Scientist: The target is 2'-5' RNA ligase from Actinomycetes: MTADASASFVSGQTALVVPVPEAEPAVRAWRDRFDPAARAGVPAHVTVLFPFLPEPLVDAGTRAALDEIFGSHPSFDVRFEDCGRFPGLLYLAPAPDAPFRRLTEAVVARWPEAPPYGGKYEPHPHLTVAQSHDDTLLDEAEADIRTGLPFSARVSKVDLVAYTGTDWQHRTSFALR

The starting minibinder is: MSEKEKFKQAALKVLEELLKTLSEDEAEEVKYIFKVALKIAKSIEEFLKALPEYKDAFKRILQ

Predicted starting complex, target first:
Amino acid sequence: MTADASASFVSGQTALVVPVPEAEPAVRAWRDRFDPAARAGVPAHVTVLFPFLPEPLVDAGTRAALDEIFGSHPSFDVRFEDCGRFPGLLYLAPAPDAPFRRLTEAVVARWPEAPPYGGKYEPHPHLTVAQSHDDTLLDEAEADIRTGLPFSARVSKVDLVAYTGTDWQHRTSFALR
Amino acid sequence: MSEKEKFKQAALKVLEELLKTLSEDEAEEVKYIFKVALKIAKSIEEFLKALPEYKDAFKRILQ
Repeated sequence: MTADASASFVSGQTALVVPVPEAEPAVRAWRDRFDPAARAGVPAHVTVLFPFLPEPLVDAGTRAALDEIFGSHPSFDVRFEDCGRFPGLLYLAPAPDAPFRRLTEAVVARWPEAPPYGGKYEPHPHLTVAQSHDDTLLDEAEADIRTGLPFSARVSKVDLVAYTGTDWQHRTSFALR
Repeated sequence: MSEKEKFKQAALKVLEELLKTLSEDEAEEVKYIFKVALKIAKSIEEFLKALPEYKDAFKRILQ
């Protein structure tokens, strides 16, 4: 879940995220300092979709639909063995990434109104480690992170989280098959 | 004018009036909620079923 220093989260935003607790030993210290999502309370994760629907619109029917969608997708294993970059952002790359892309595509197909730019959305699954305009800092983070690679994770659920105006809080977990 | 267009115009009128009394942060939240809700709901009834907290505002402003 990506937000730059000039953008704030808006109360009532929601996100669908895959938690990756296996990443925490390698990434927690960097994320706490340099990832706005971590400072706002989101544990290490791969984002399925942000933004999703505003929280007041996530009713019981929406939760039931999410439960059916995610329950039709198998749990899967993923390996993190390499880093990647967007401008100003260091991330860990999951392999394979196709299962994450399928989760995003399924949600967007059902709620095409959720993404800000319509139904054409090309997901790029990643686990954010640090955001900084200082490339030297990102190089330092990457060197440190690589001492904890590779590691594997089991993806068995997607979490709905909501922004309260001060932090992100867990709402619902949806099991994969 | 179609029923969907009448609904959208009514909802935007309510939004405009609400924004006159909201703080900047509240205004951003309400704009976000209405933006998405207007893509999903096809009538005032559907809108207010999903967002019952706006029922009194719709009644007051559209009368």

All structures and effects on binding here are model predictions, with nothing measured in an assay.

What happens with tyrosine in place of the binder's Glu29, valine in place of Ile33 and phenylalanine in place of Leu51?

Colleague: That variant is a better predicted binder and becomes the parent, the design that subsequent substitutions build on. Glu29 lay against target Ser11, whereas Tyr29 covers target Val10, Gly12 and Gln13 and hydrogen-bonds to the Gly12 backbone. Val33, also on helix 2, settles against target Pro54, and loop residue Phe51 adds that proline to leucine's contacts with target Pro56 and Leu57. Broader nonpolar packing probably helps, though no substitution is isolated.

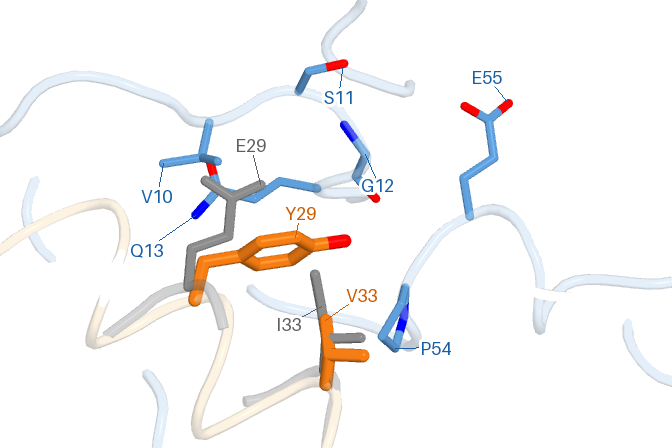
Tyrosine in place of Glu29 and valine in place of Ile33 near target Val10, Gly12, Gln13 and Pro54, with old side chains gray, new ones orange and target residues blue. These views use one predicted model apiece and draw its polar contacts as dashes; the text counts only contacts that most of the models share.

Scientist: And glutamate in place of Asp25, with leucine in place of Phe51?

Colleague: It is a far poorer predicted binder, with no reliable placement on the target. Lengthening Asp25 may disrupt its hydrogen bonds to target Ser8, while leucine may no longer reach target Pro54.

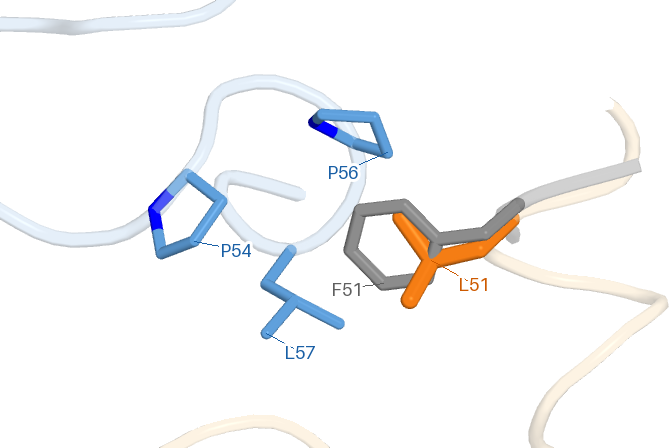
Leucine in place of Phe51 beside target Pro54, Pro56 and Leu57.

Scientist: What about arginine in place of Tyr29 and isoleucine in place of Val36?

Colleague: Predicted binding is about the same, so the parent stays. The binder shifts: Arg29 touches target Val10 and Ser11 without tyrosine's hydrogen bond, and Ile36 keeps target Pro54 but leaves Leu57. New packing elsewhere, on target Gln13 and Leu53, may offset the losses.

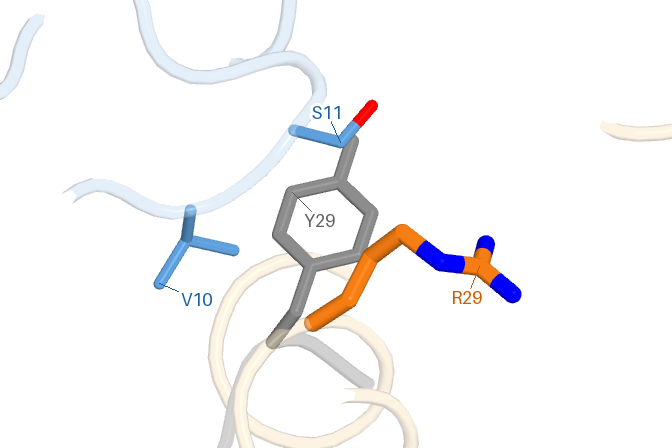
Arginine in place of Tyr29 near target Val10 and Ser11.

Scientist: Phenylalanine in place of Glu26, and valine in place of Ala50?

Colleague: This is a much poorer predicted binder, and its docking is uncertain. Glu26 only grazed target Val10, as helix 3's Ala50 did target Pro56 and Leu57, so those contacts hardly explain the drop.

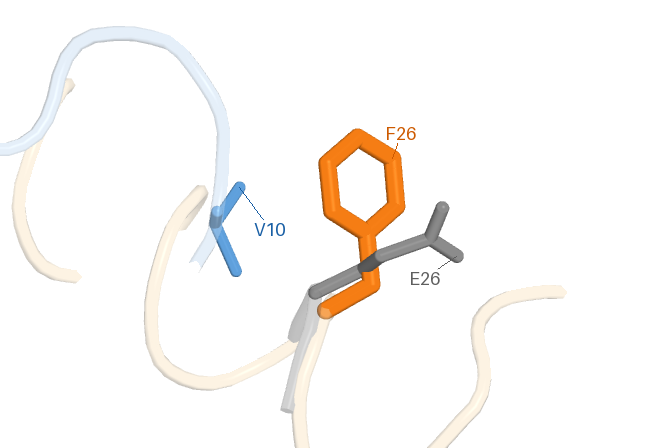
Phenylalanine in place of Glu26 near target Val10.

Scientist: How does tyrosine in place of Ile40 fare?

Colleague: It is a better predicted binder and the new parent. Isoleucine merely brushed target Glu113, but tyrosine lies against it and forms a hydrogen bond, while binder Lys39 gains a salt bridge to it. A long side chain ending in a donor appears to suit this carboxylate.

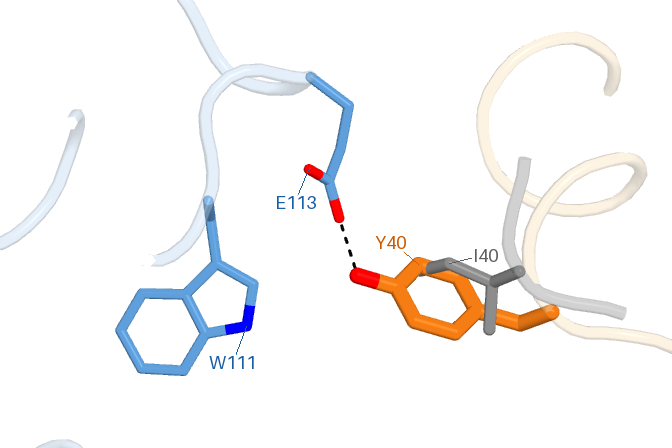
Tyrosine in place of Ile40 beside target Trp111 and Glu113.

Scientist: Serine in place of Glu26, leucine in place of Tyr29 and phenylalanine in place of Lys35?

Colleague: The result is a far poorer predicted binder, lacking a convincing bound arrangement. Glu26 and Lys35 scarcely met the target, so losing Tyr29's ring against target Val10, Gly12 and Gln13 is one possible cause, although an earlier variant tolerates arginine there.

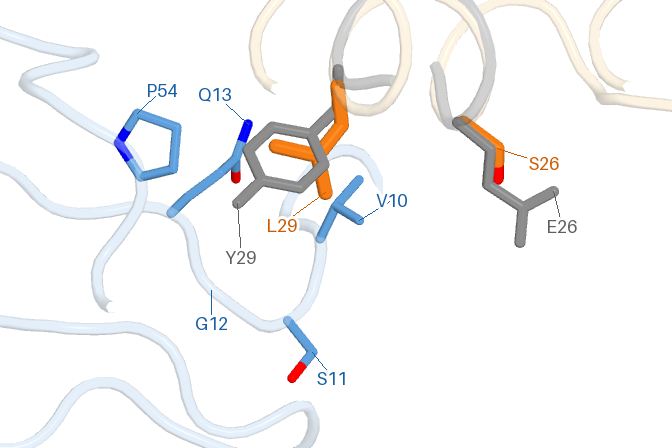
Leucine in place of Tyr29 and serine in place of Glu26 near target Val10, Gly12 and Gln13.

Scientist: What of leucine in place of Lys35 and phenylalanine in place of Ala50?

Colleague: That is a poorer predicted binder. Phe50 rests on target Pro56 and Leu57, which looks favorable, but Leu35 has no lasting contact. Removing a positive charge near target Glu113 may outweigh the added packing.

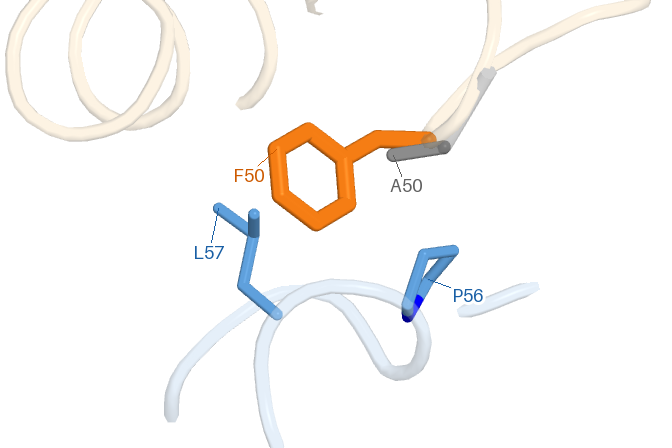
Phenylalanine in place of Ala50 beside target Pro56 and Leu57.

Scientist: Leucine in place of Glu28, with phenylalanine in place of Val33?

Colleague: The variant is a much poorer predicted binder and cannot be placed with confidence. Leucine cannot keep Glu28's salt bridge to target Lys120, and phenylalanine may be too bulky where valine met target Pro54.

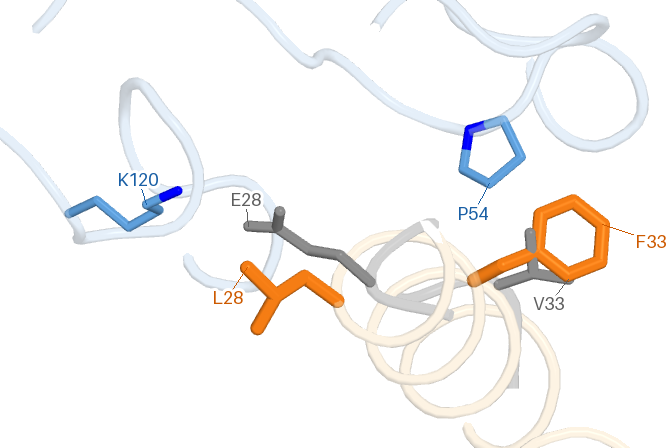
Leucine in place of Glu28 and phenylalanine in place of Val33 near target Lys120 and Pro54.

Scientist: And isoleucine in place of both Val33 and Val36?

Colleague: It is a far poorer predicted binder. The contacts don't show why: both residues still touch target Pro54, and Ile36 adds target Leu53. Ile36 is tolerated alongside Arg29, which casts some suspicion on Ile33, but that variant sits differently.

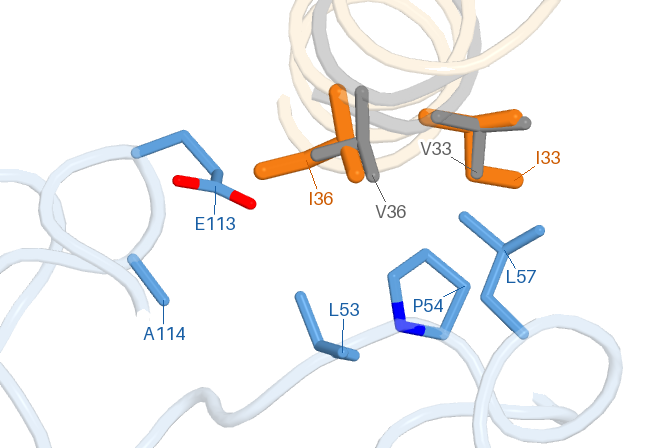
Isoleucine in place of Val33 and Val36 near target Leu53, Pro54, Leu57 and Glu113.

Scientist: What does alanine in place of Leu15 do?

Colleague: Predicted binding is essentially unchanged, and the parent keeps leucine. Neither side chain at this helix 1 position steadily touches the target.

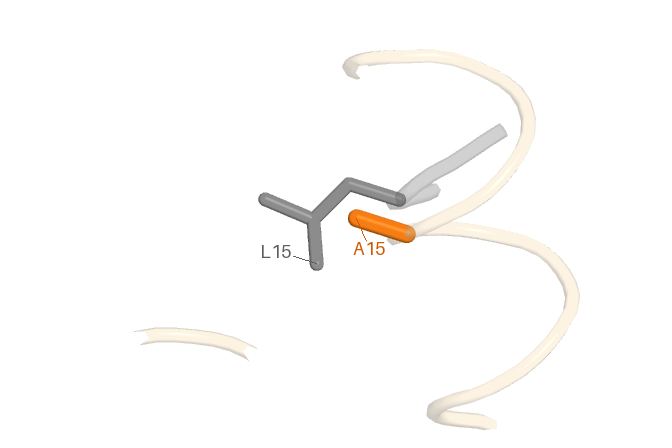
Alanine in place of Leu15, with no target residue close enough to draw.

Scientist: Alanine in place of Val36, valine in place of Lys39 and histidine in place of Tyr40?

Colleague: This combination is a far poorer predicted binder. Ala36 retains target Pro54 but no longer reaches Leu57 or Glu113. His40 still hydrogen-bonds to that glutamate, but Val39 cannot form the salt bridge. Thinner packing and lost charge pairing could both contribute.

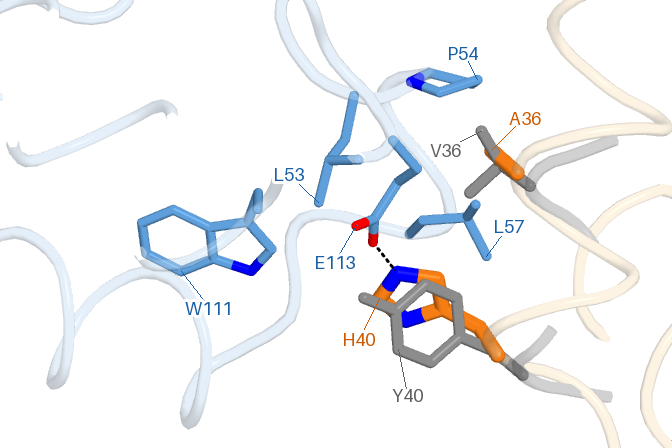
Alanine in place of Val36 and histidine in place of Tyr40 near target Pro54, Leu57 and Glu113.

Scientist: How about leucine in place of Val33, lysine in place of Val36 and asparagine in place of Lys39?

Colleague: That too is a far poorer predicted binder, with no dependable docking. Lysine brings charge where valine met nonpolar target Pro54 and Leu57, which is probably costly. Asparagine forfeits the salt bridge to target Glu113, and leucine may crowd the proline.

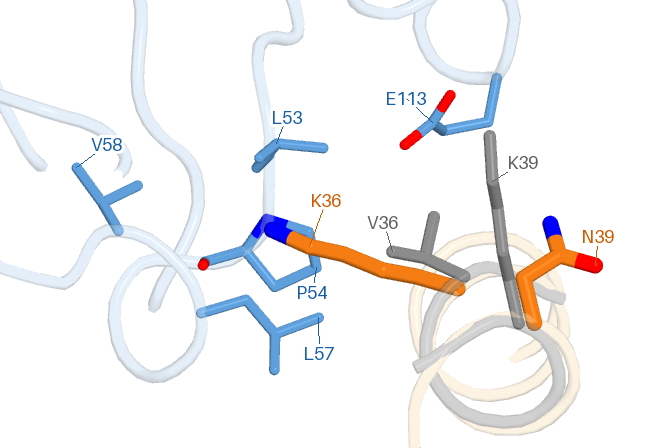
Lysine in place of Val36 and asparagine in place of Lys39 near target Pro54, Leu57 and Glu113.

Scientist: Alanine in place of Val30, and phenylalanine in place of Tyr32?

Colleague: This is a better predicted binder, and both substitutions carry forward. Phe32 gives up tyrosine's hydrogen bond to the backbone of target Phe52, keeps its packing on target Pro51, Phe52, Pro54 and Ala114, and adds Leu53. That nonpolar patch seems to suit a plain ring, although Ala30, which like valine makes no steady contact, could help indirectly.

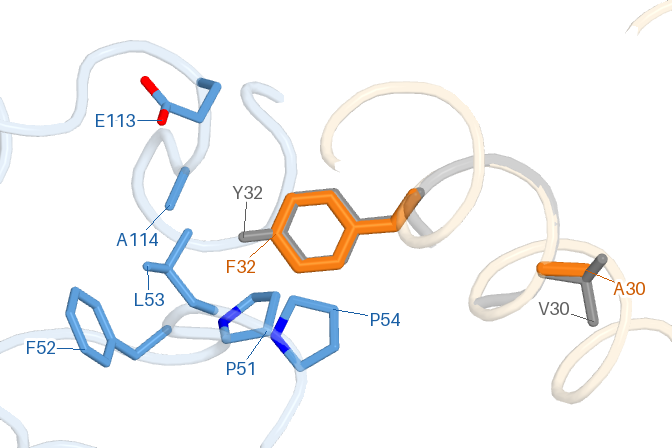
Phenylalanine in place of Tyr32 and alanine in place of Val30, with target Pro51 through Pro54 and Ala114.

Scientist: And glycine in place of Phe32?

Colleague: It is a much poorer predicted binder, whose position on the target is unresolved. Glycine removes the ring covering that patch and may also loosen helix 2.

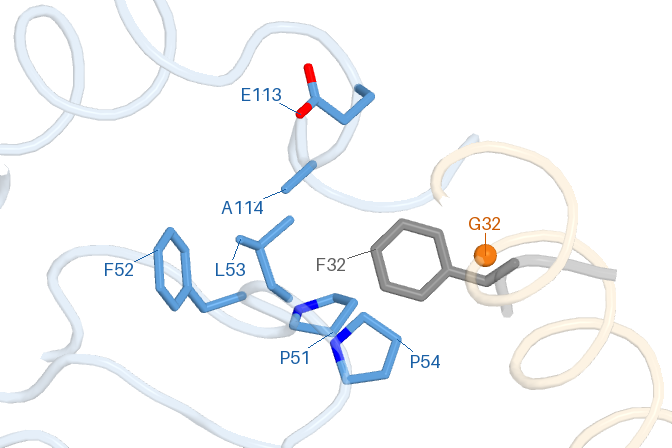
Glycine in place of Phe32 beside target Pro51 through Pro54 and Ala114.

Scientist: Aspartate in place of Glu26, with tyrosine in place of Phe51?

Colleague: The variant is a far poorer predicted binder. Asp26 still just skims target Val10, while Tyr51 holds target Pro56 and Leu57 but loses Pro54. Binder Asp25 and Val36 also lose packing on target Ser8 and Glu113, respectively. The hydroxyl may suit this nonpolar surface badly, but aspartate could share the blame.

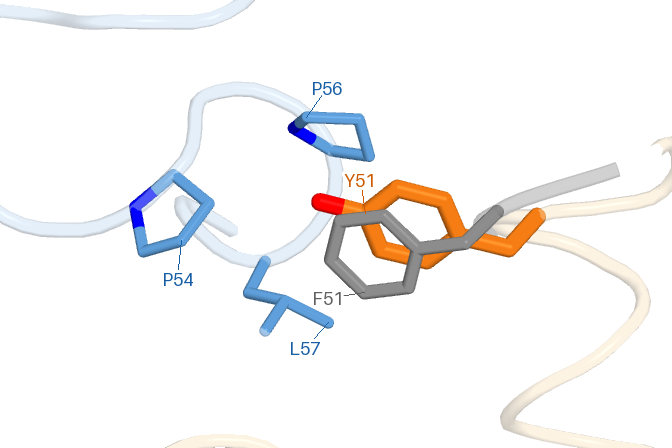
Tyrosine in place of Phe51 beside target Pro54, Pro56 and Leu57.

Scientist: What about tryptophan in place of Phe32?

Colleague: That is a much poorer predicted binder, without a trustworthy bound position. The double ring is probably too large for the site where phenylalanine meets target Pro51 through Pro54.

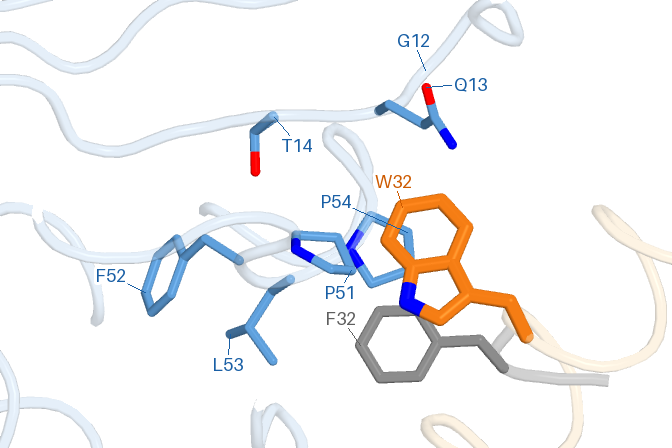
Tryptophan in place of Phe32 near target Gln13 and Pro51 through Pro54.

Scientist: Phenylalanine in place of Tyr29, and leucine in place of Ala41?

Colleague: It is a better predicted binder and becomes the parent. Phe29 keeps the packing on target Val10, Gly12, Gln13 and Pro54, so tyrosine's hydrogen bond appears dispensable. Loop residue Leu41 reaches target Leu57, where alanine had no steady contact. Either substitution could account for the gain.

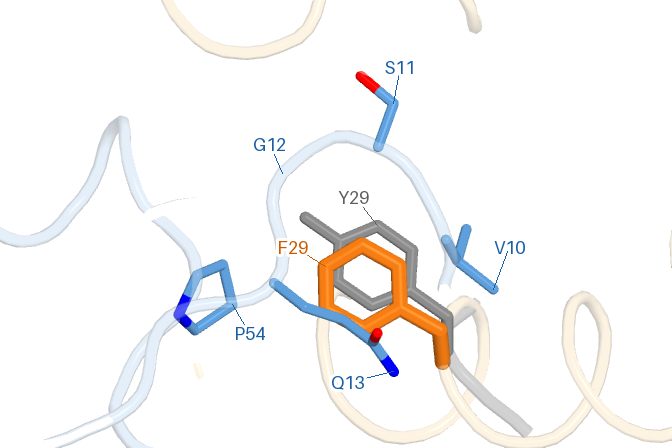
Phenylalanine in place of Tyr29 near target Val10, Gly12, Gln13 and Pro54.

Scientist: Histidine in place of Phe32, leucine in place of Ala37 and tryptophan in place of Phe51?

Colleague: This is a far poorer predicted binder, and no clear docking emerges. Histidine brings polarity to Phe32's nonpolar site. Ala37 only brushed target Leu57, which Phe51 already covered, so enlarging both may overcrowd it.

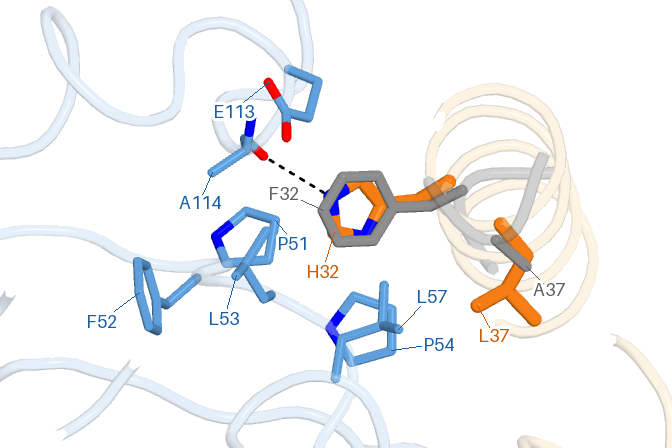
Histidine in place of Phe32 and leucine in place of Ala37 near target Pro51 through Pro54 and Leu57.

Scientist: Which design is best overall?

Colleague: The parent carrying Phe29, Ala30, Phe32, Val33, Tyr40, Leu41 and Phe51. It is a far better predicted binder than the start, with a confidently modelled interface: MSEKEKFKQAALKVLEELLKTLSEDEAEFAKFVFKVALKYLKSIEEFLKAFPEYKDAFKRILQ

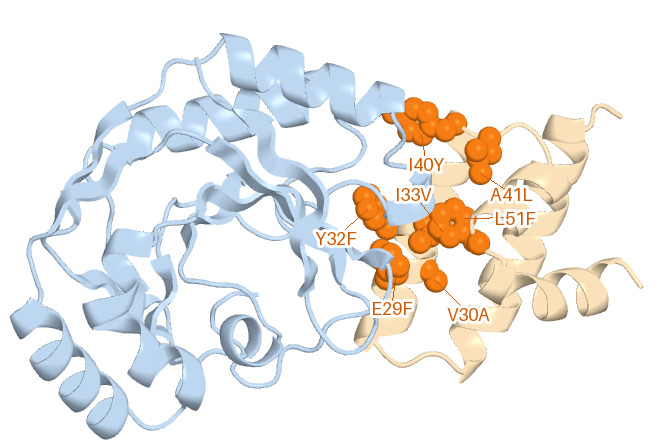
The final complex, with the target pale blue, the binder pale orange and side chains that differ from the start as orange spheres.

Scientist: So what does this target want from a binder?

Colleague: The predictions favor closely fitted nonpolar packing around target Pro54: phenylalanine at binder positions 29, 32 and 51, valine at 33 and 36, and Leu41 against target Leu57. Around that core they favor polar partners, with binder Asp25 meeting target Ser8, Glu28 pairing with target Lys120, and Lys35, Lys39 and Tyr40 engaging target Glu113.

They most clearly disfavor removing or enlarging the ring at 32. Less certainly, since these substitutions come in combinations, they argue against extra bulk at 33, alanine or lysine at 36, replacing Phe51 and giving up the salt bridges.